Scientist: The target is an acetyltransferase from Enterobacteriaceae, with this sequence: MRHPGSHRRYYRDDVQLGPQVNIYTVSHPINPGHRSTGIEYVQPVTIGDRVWIGGKSVVLPGVKIGNDVVIAAGSVVTRDIPDRVIAGGVPARVLKHIQ

The starting minibinder is: SEFEQRYGTPAEYAEIRKVFVGLWNRLDEAELGDLPQILKDYKKEAKRLRKKYKNIPALMQLIQIYIISFENEFRRVKRELKRRAAQ

In silico complex, binder last:
């Protein structure tokens, strides 16, 4: 079984990113004596299940995106996105609630 | 550290996020008459943050993204509140 969480589990099941999506994160070494072995994310981005992020969107550090979310292409996600919505724009706003 | 000088610290990222999220929360609840003060506070904080972090490129890029996004939202909210007041 392949290791599914090798990248800090930023993504859950069924996450799709369009082309040129930028998940804005910054990593920080966590093992000072072993500089090449550990990574700490300064402000992690969390993305839930069944999320589609349209192309050329940017997601800022520390943002949590819920489950069942669509982010319209070209959006800048500056705040957390609740479950079951379509969001978009600069800054991204909830545009529609999904049943 | 050299890394932190180039990329910033967790506390610095949290400070910047707290400032802008706080301003957006105020916009979410704003009436038309609140907008002058919100804009004044925004300009003060944006100037402060740009000056404070001018030598940390990653933080400056982040601040610029927040600034563009905030100004765009402020204009949208102002237009909407003016439209409602004219009805």

Colleague: All structures and effects on binding here are computed predictions, not measurements.

Scientist: The first candidate is Ser69Ala, in the binder's fourth helix, where serine touches the target's Pro91. What happens?

Colleague: It is a better predicted binder and becomes the best design so far. Alanine keeps the Pro91 contact, and its methyl group may suit that nonpolar ring while favoring the helix.

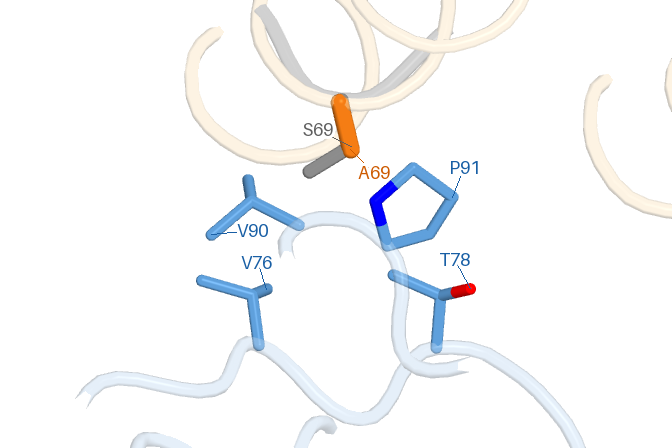
Ser69Ala near target Val90 and Pro91, with the old side chain gray, the new one orange and target residues blue. These views use one predicted model apiece and draw its polar contacts as dashes; the text counts only contacts that most of the models share.

Scientist: What about Trp24Leu, in the second helix? The tryptophan lies against the target's Thr78, Arg79 and Pro91.

Colleague: It is expected to enhance affinity greatly, and it carries forward. Leucine retains Thr78 and Arg79 but gives up Pro91. Perhaps the smaller side chain lets the helix settle more comfortably against these loops.

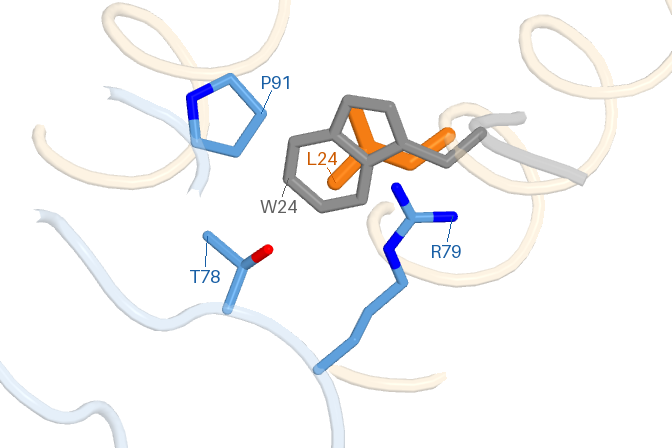
Trp24Leu beside target Thr78, Arg79 and Pro91.

Scientist: In the first helix, Phe3 rests on the target's Val26, Ser27 and Pro29. How does Phe3Glu fare?

Colleague: Predicted binding is about the same, so phenylalanine stays. Glutamate makes no lasting contact with the target, which suggests that this patch contributes little.

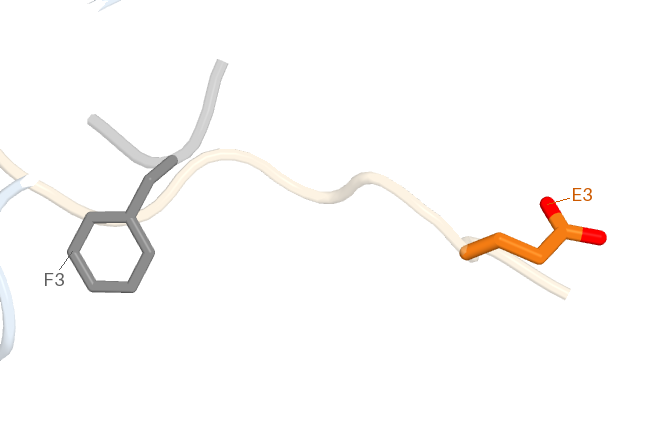
Phe3Glu, with the old binder laid onto the new pose and no target residue close enough to draw.

Scientist: And Glu73Arg, in the fourth helix, where glutamate touches the target's Pro91?

Colleague: That is predicted to diminish binding sharply and is dropped. Arginine still touches Pro91 but also meets the target's Arg93, while the binder's Arg76 loses its contact with Arg93. Swapping a negative charge for a positive one between these arginines probably causes repulsion.

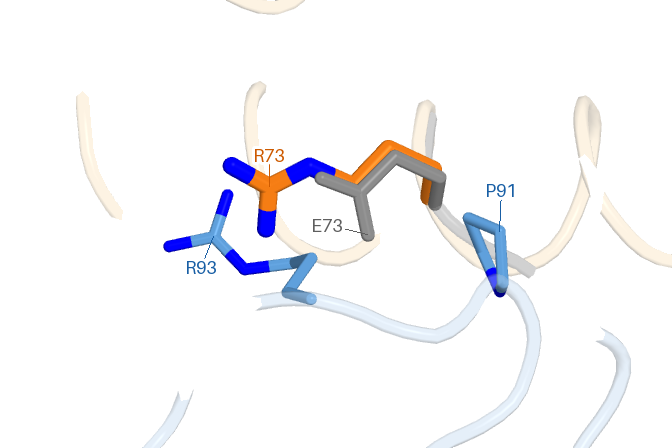
Glu73Arg with target Pro91 and Arg93.

Scientist: Next come Tyr7Arg, Glu12Gly and Ile65His together. Tyr7 grazes the target's Val26, Glu12 has no stable contact, and Ile65 meets the target's Tyr24 and Leu60.

Colleague: This candidate comes out ahead in the prediction, and all three replacements carry forward. Arg7 and Gly12 have no persistent target contacts, while His65 keeps Tyr24 and Leu60 and adds Val58.

Elsewhere, the binder's Tyr13 trades the target's Val42 and Gln43 for Tyr24, and its Phe3 leaves Val26. Its Ala14 reaches Gln43, and its Arg17 hydrogen-bonds to the backbone of Pro61. This rearranged fit may explain the gain, but no single replacement can take the credit.

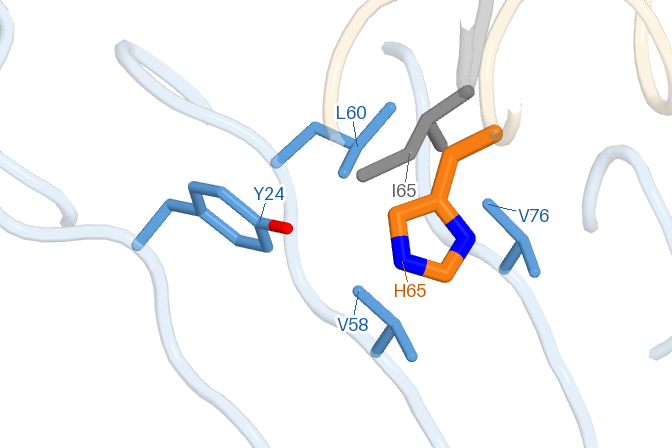
Ile65His among target Tyr24, Val58, Leu60 and Val76.

Scientist: What of Asp28Leu, Ala69Trp and Glu73Tyr? Asp28 forms a salt bridge with the target's Arg79, Ala69 sits against Val90 and Pro91, and Glu73 touches Pro91.

Colleague: The combination is a far poorer predicted binder and is set aside. No reliable bound arrangement emerges. Leucine cannot form the salt bridge, and the aromatic rings may crowd the target's Pro91 loop, but these effects cannot be separated.

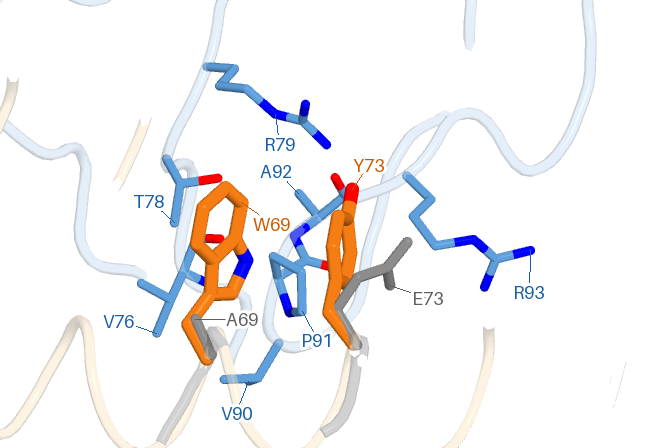
Ala69Trp and Glu73Tyr laid onto the earlier design's pose, near target Val90, Pro91 and Arg93.

Scientist: Consider Tyr13Met, Arg17Phe and Asp28Glu, all in the second helix. Tyr13 contacts the target's Tyr24 and Val26, Arg17 lies along Pro61 and Gly62 with its backbone hydrogen bond to Pro61, and Asp28 pairs with Arg79.

Colleague: They are predicted to destabilize the complex greatly, so none is kept. Met13 and Glu28 preserve their predecessors' contacts, while Phe17 touches Gln43 and Pro61 without the hydrogen bond. The binder's Ala14 loses Gln43, and its Val21 and Leu24 no longer nestle against Arg79. The missing hydrogen bond is a plausible cause, though not an isolated one.

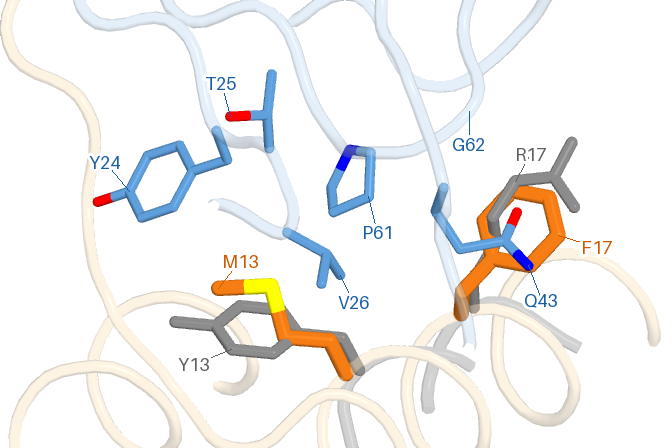
Arg17Phe and Tyr13Met near target Tyr24, Val26, Gln43 and Pro61.

Scientist: Leu62, in the fourth helix, sits among the target's Tyr24, Leu60 and Pro61. What does Leu62Arg do?

Colleague: It is expected to reduce affinity substantially, so leucine remains. Arginine retains only Tyr24. The binder's Gln61 gains a hydrogen bond to that tyrosine, but its Tyr13 and His65 lose contact with it, and its Ala14 leaves Gln43. A charged group probably fits badly in this hydrophobic cluster and unsettles its neighbors.

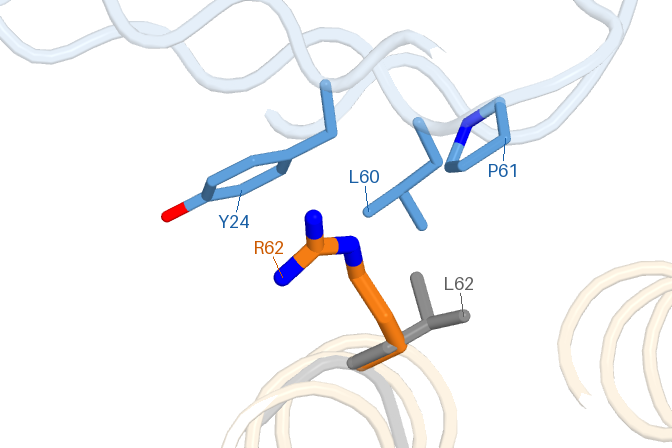
Leu62Arg with target Tyr24, Leu60 and Pro61.

Scientist: Asn25, in the second helix, hydrogen-bonds to the target's Arg79. What follows from Asn25Gly?

Colleague: The prediction is essentially level, and asparagine stays. Glycine only brushes Arg79, and the binder's Leu24 loses its backbone hydrogen bond to that residue, while its His65 gains one to the target's Tyr24. Either the bonds to Arg79 matter little or the new one compensates.

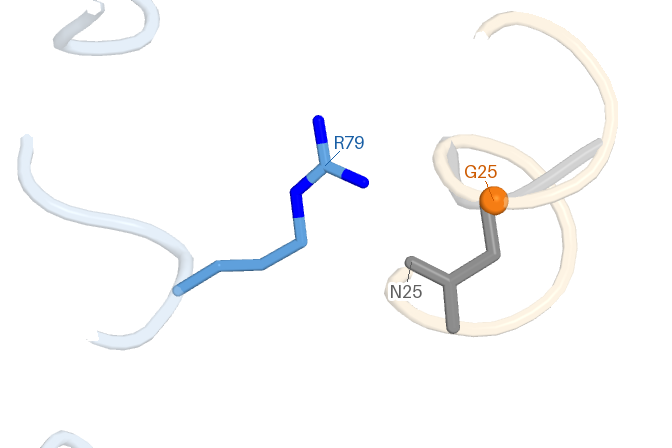
Asn25Gly beside target Arg79.

Scientist: How about Arg7Tyr, Arg17Leu and Ala69Phe? Arg7 has no regular partner, Arg17 holds the target's Pro61 and Gly62, and Ala69 faces Val90 and Pro91.

Colleague: That candidate falls far behind in the prediction and is discarded. Its placement on the target is uncertain. Leucine cannot donate arginine's hydrogen bond, and phenylalanine may be too bulky at 69, so either could be responsible.

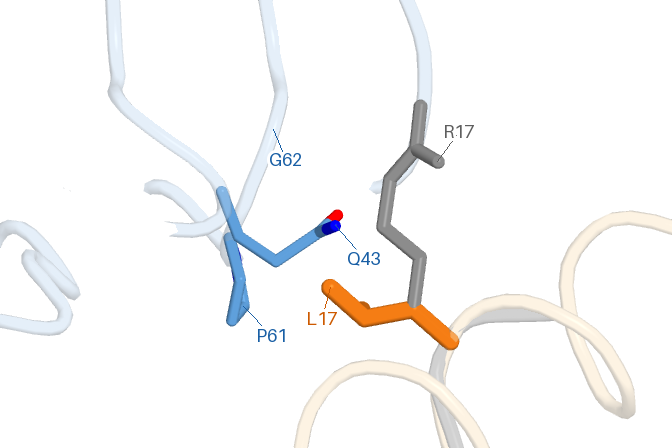
Arg17Leu laid onto the earlier design's pose, near target Gln43, Pro61 and Gly62.

Scientist: And Ala69Ile alone, at that same spot against the target's Val90 and Pro91?

Colleague: It is predicted to diminish binding severely, so alanine is retained. No dependable pose is found. Isoleucine is nonpolar too, so its size and branching are the likely trouble where the helix passes close to the target.

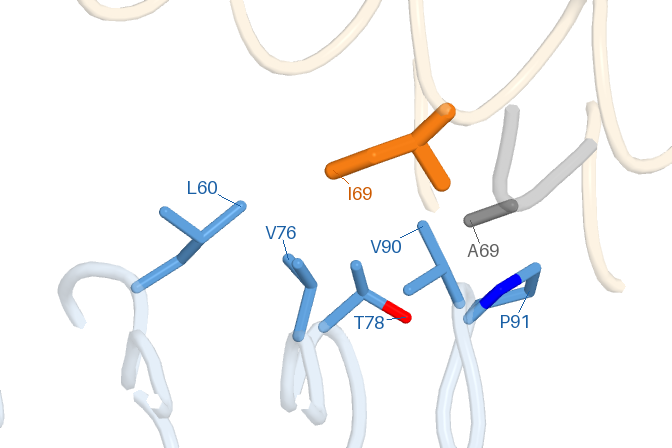
Ala69Ile among target Leu60, Val76, Thr78, Val90 and Pro91.

Scientist: Now take Tyr13Trp, Asn25Tyr and His65Met. Tyr13 touches the target's Tyr24 and Val26, Asn25 bonds to Arg79, and His65 meets Tyr24, Val58 and Leu60.

Colleague: This is a much poorer predicted binder and is not adopted. Trp13 adds Pro61, Met65 adds Val76, and Tyr25 leans on Arg79 without a hydrogen bond. The binder's Gln61 gains contact and a hydrogen bond with the target's Tyr24, but its Leu24 loses Arg79 and its Leu62 loses Leu60. Larger side chains may displace existing packing, though the contacts identify no single cause.

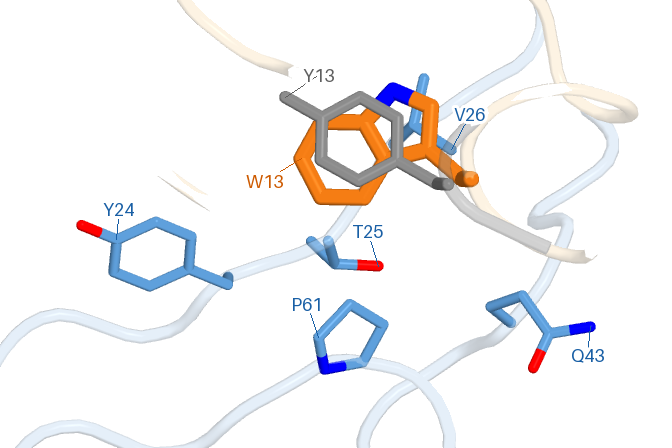
Tyr13Trp near target Tyr24, Val26, Gln43 and Pro61.

Scientist: What if Ala69Ser restores the original residue opposite the target's Val90 and Pro91?

Colleague: Predicted affinity is about unchanged, and alanine stays. Serine touches Pro91 but not Val90. Alanine's earlier advantage does not recur in this background, which suggests that being small matters more than being nonpolar.

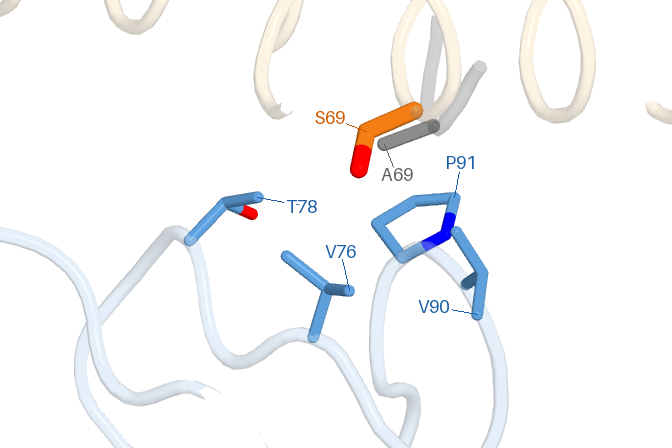
Ala69Ser near target Val76, Thr78, Val90 and Pro91.

Scientist: And Ala69Lys, again where alanine meets the target's Val90 and Pro91?

Colleague: It is predicted to destabilize the complex markedly and is rejected. The binder has no well-defined position on the target. There is probably too little room for a long side chain, and burying its charge would be costly.

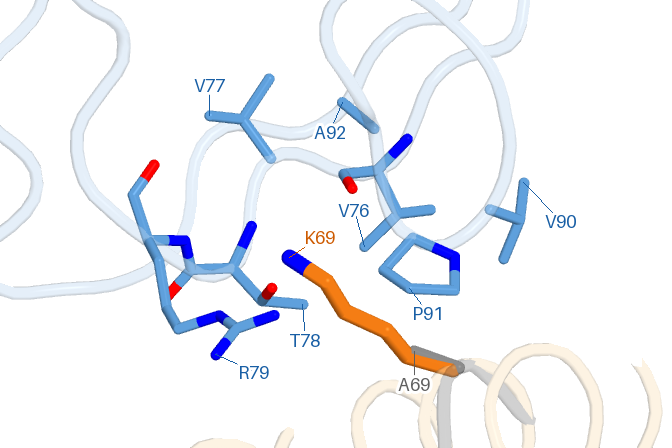
Ala69Lys laid onto the earlier design's pose, near target Thr78, Arg79, Val90 and Pro91.

Scientist: Ala69Glu puts the opposite charge by the target's Val90 and Pro91. What is the result?

Colleague: It is expected to reduce affinity greatly and is also left behind, without a trustworthy pose. Since both charges and isoleucine fare badly, limited space is the simplest inference.

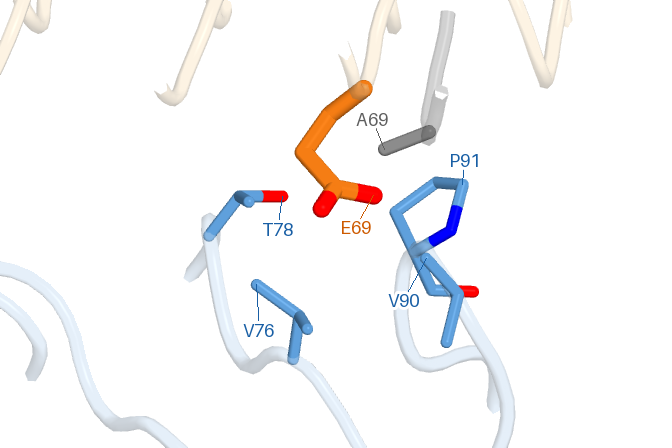
Ala69Glu with target Val76, Thr78, Val90 and Pro91.

Scientist: What about Arg17Glu alone? The arginine touches the target's Pro61 and Gly62 and hydrogen-bonds to the Pro61 backbone.

Colleague: It comes out far behind in the prediction, so arginine is kept. The binding geometry becomes unclear. Glutamate is shorter and cannot donate a hydrogen bond to a backbone carbonyl, so it likely removes an anchor.

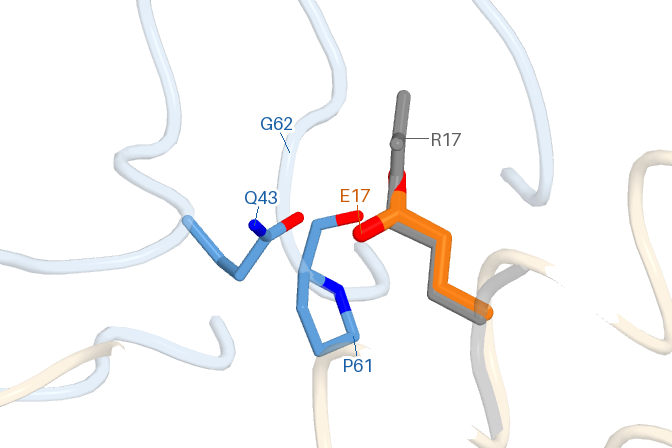
Arg17Glu laid onto the earlier design's pose, near target Gln43, Pro61 and Gly62.

Scientist: Then there are Arg17Lys, Ala69His and Asn72Phe. Arg17 engages the target's Pro61 and Gly62, Ala69 contacts Val90 and Pro91, and Asn72 hydrogen-bonds to the Val90 backbone.

Colleague: Together they are predicted to diminish binding heavily, and none carries forward. No convincing complex is modelled. Histidine may crowd position 69, and phenylalanine cannot make asparagine's hydrogen bond, so whether lysine could stand in for arginine remains open.

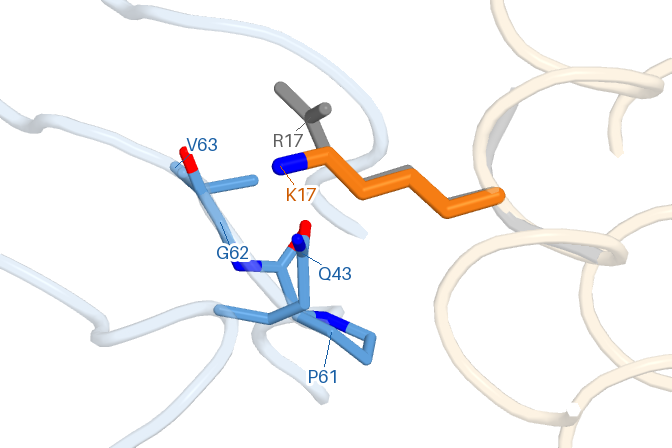
Arg17Lys laid onto the earlier design's pose, near target Gln43, Pro61, Gly62 and Val63.

Scientist: Which design is best overall?

Colleague: The one carrying Tyr7Arg, Glu12Gly, Trp24Leu, Ile65His and Ser69Ala. It is a far better predicted binder than the start, with a confidently modelled interface. Its sequence is: SEFEQRRGTPAGYAEIRKVFVGLLNRLDEAELGDLPQILKDYKKEAKRLRKKYKNIPALMQLIQHYIIAFENEFRRVKRELKRRAAQ

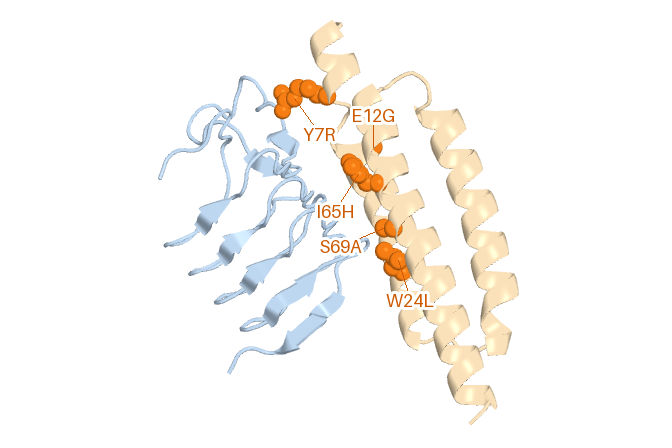
The final complex, with the target pale blue, the binder pale orange and side chains that differ from the start as orange spheres.

Scientist: So what does this target want from a binder?

Colleague: The predictions favor an interface carried by the second and fourth helices. On the fourth, they favor hydrophobic Leu62 against the target's Tyr24, Leu60 and Pro61, and a small residue, alanine or serine, at 69 by Pro91. His65 and Asn72 make supporting contacts, though neither was changed alone.

On the second helix, they favor leucine over tryptophan at 24, beside the target's Thr78 and Arg79, and arginine at 17, donating a hydrogen bond to the Pro61 backbone. The binder's Asp28 pairs with Arg79, but its individual worth is unresolved, while its Asn25 and Phe3 appear replaceable.

The predictions argue against bulk or charge at 69, arginine at 62, glutamate at 17, and added positive charge at 73 near the target's Arg93.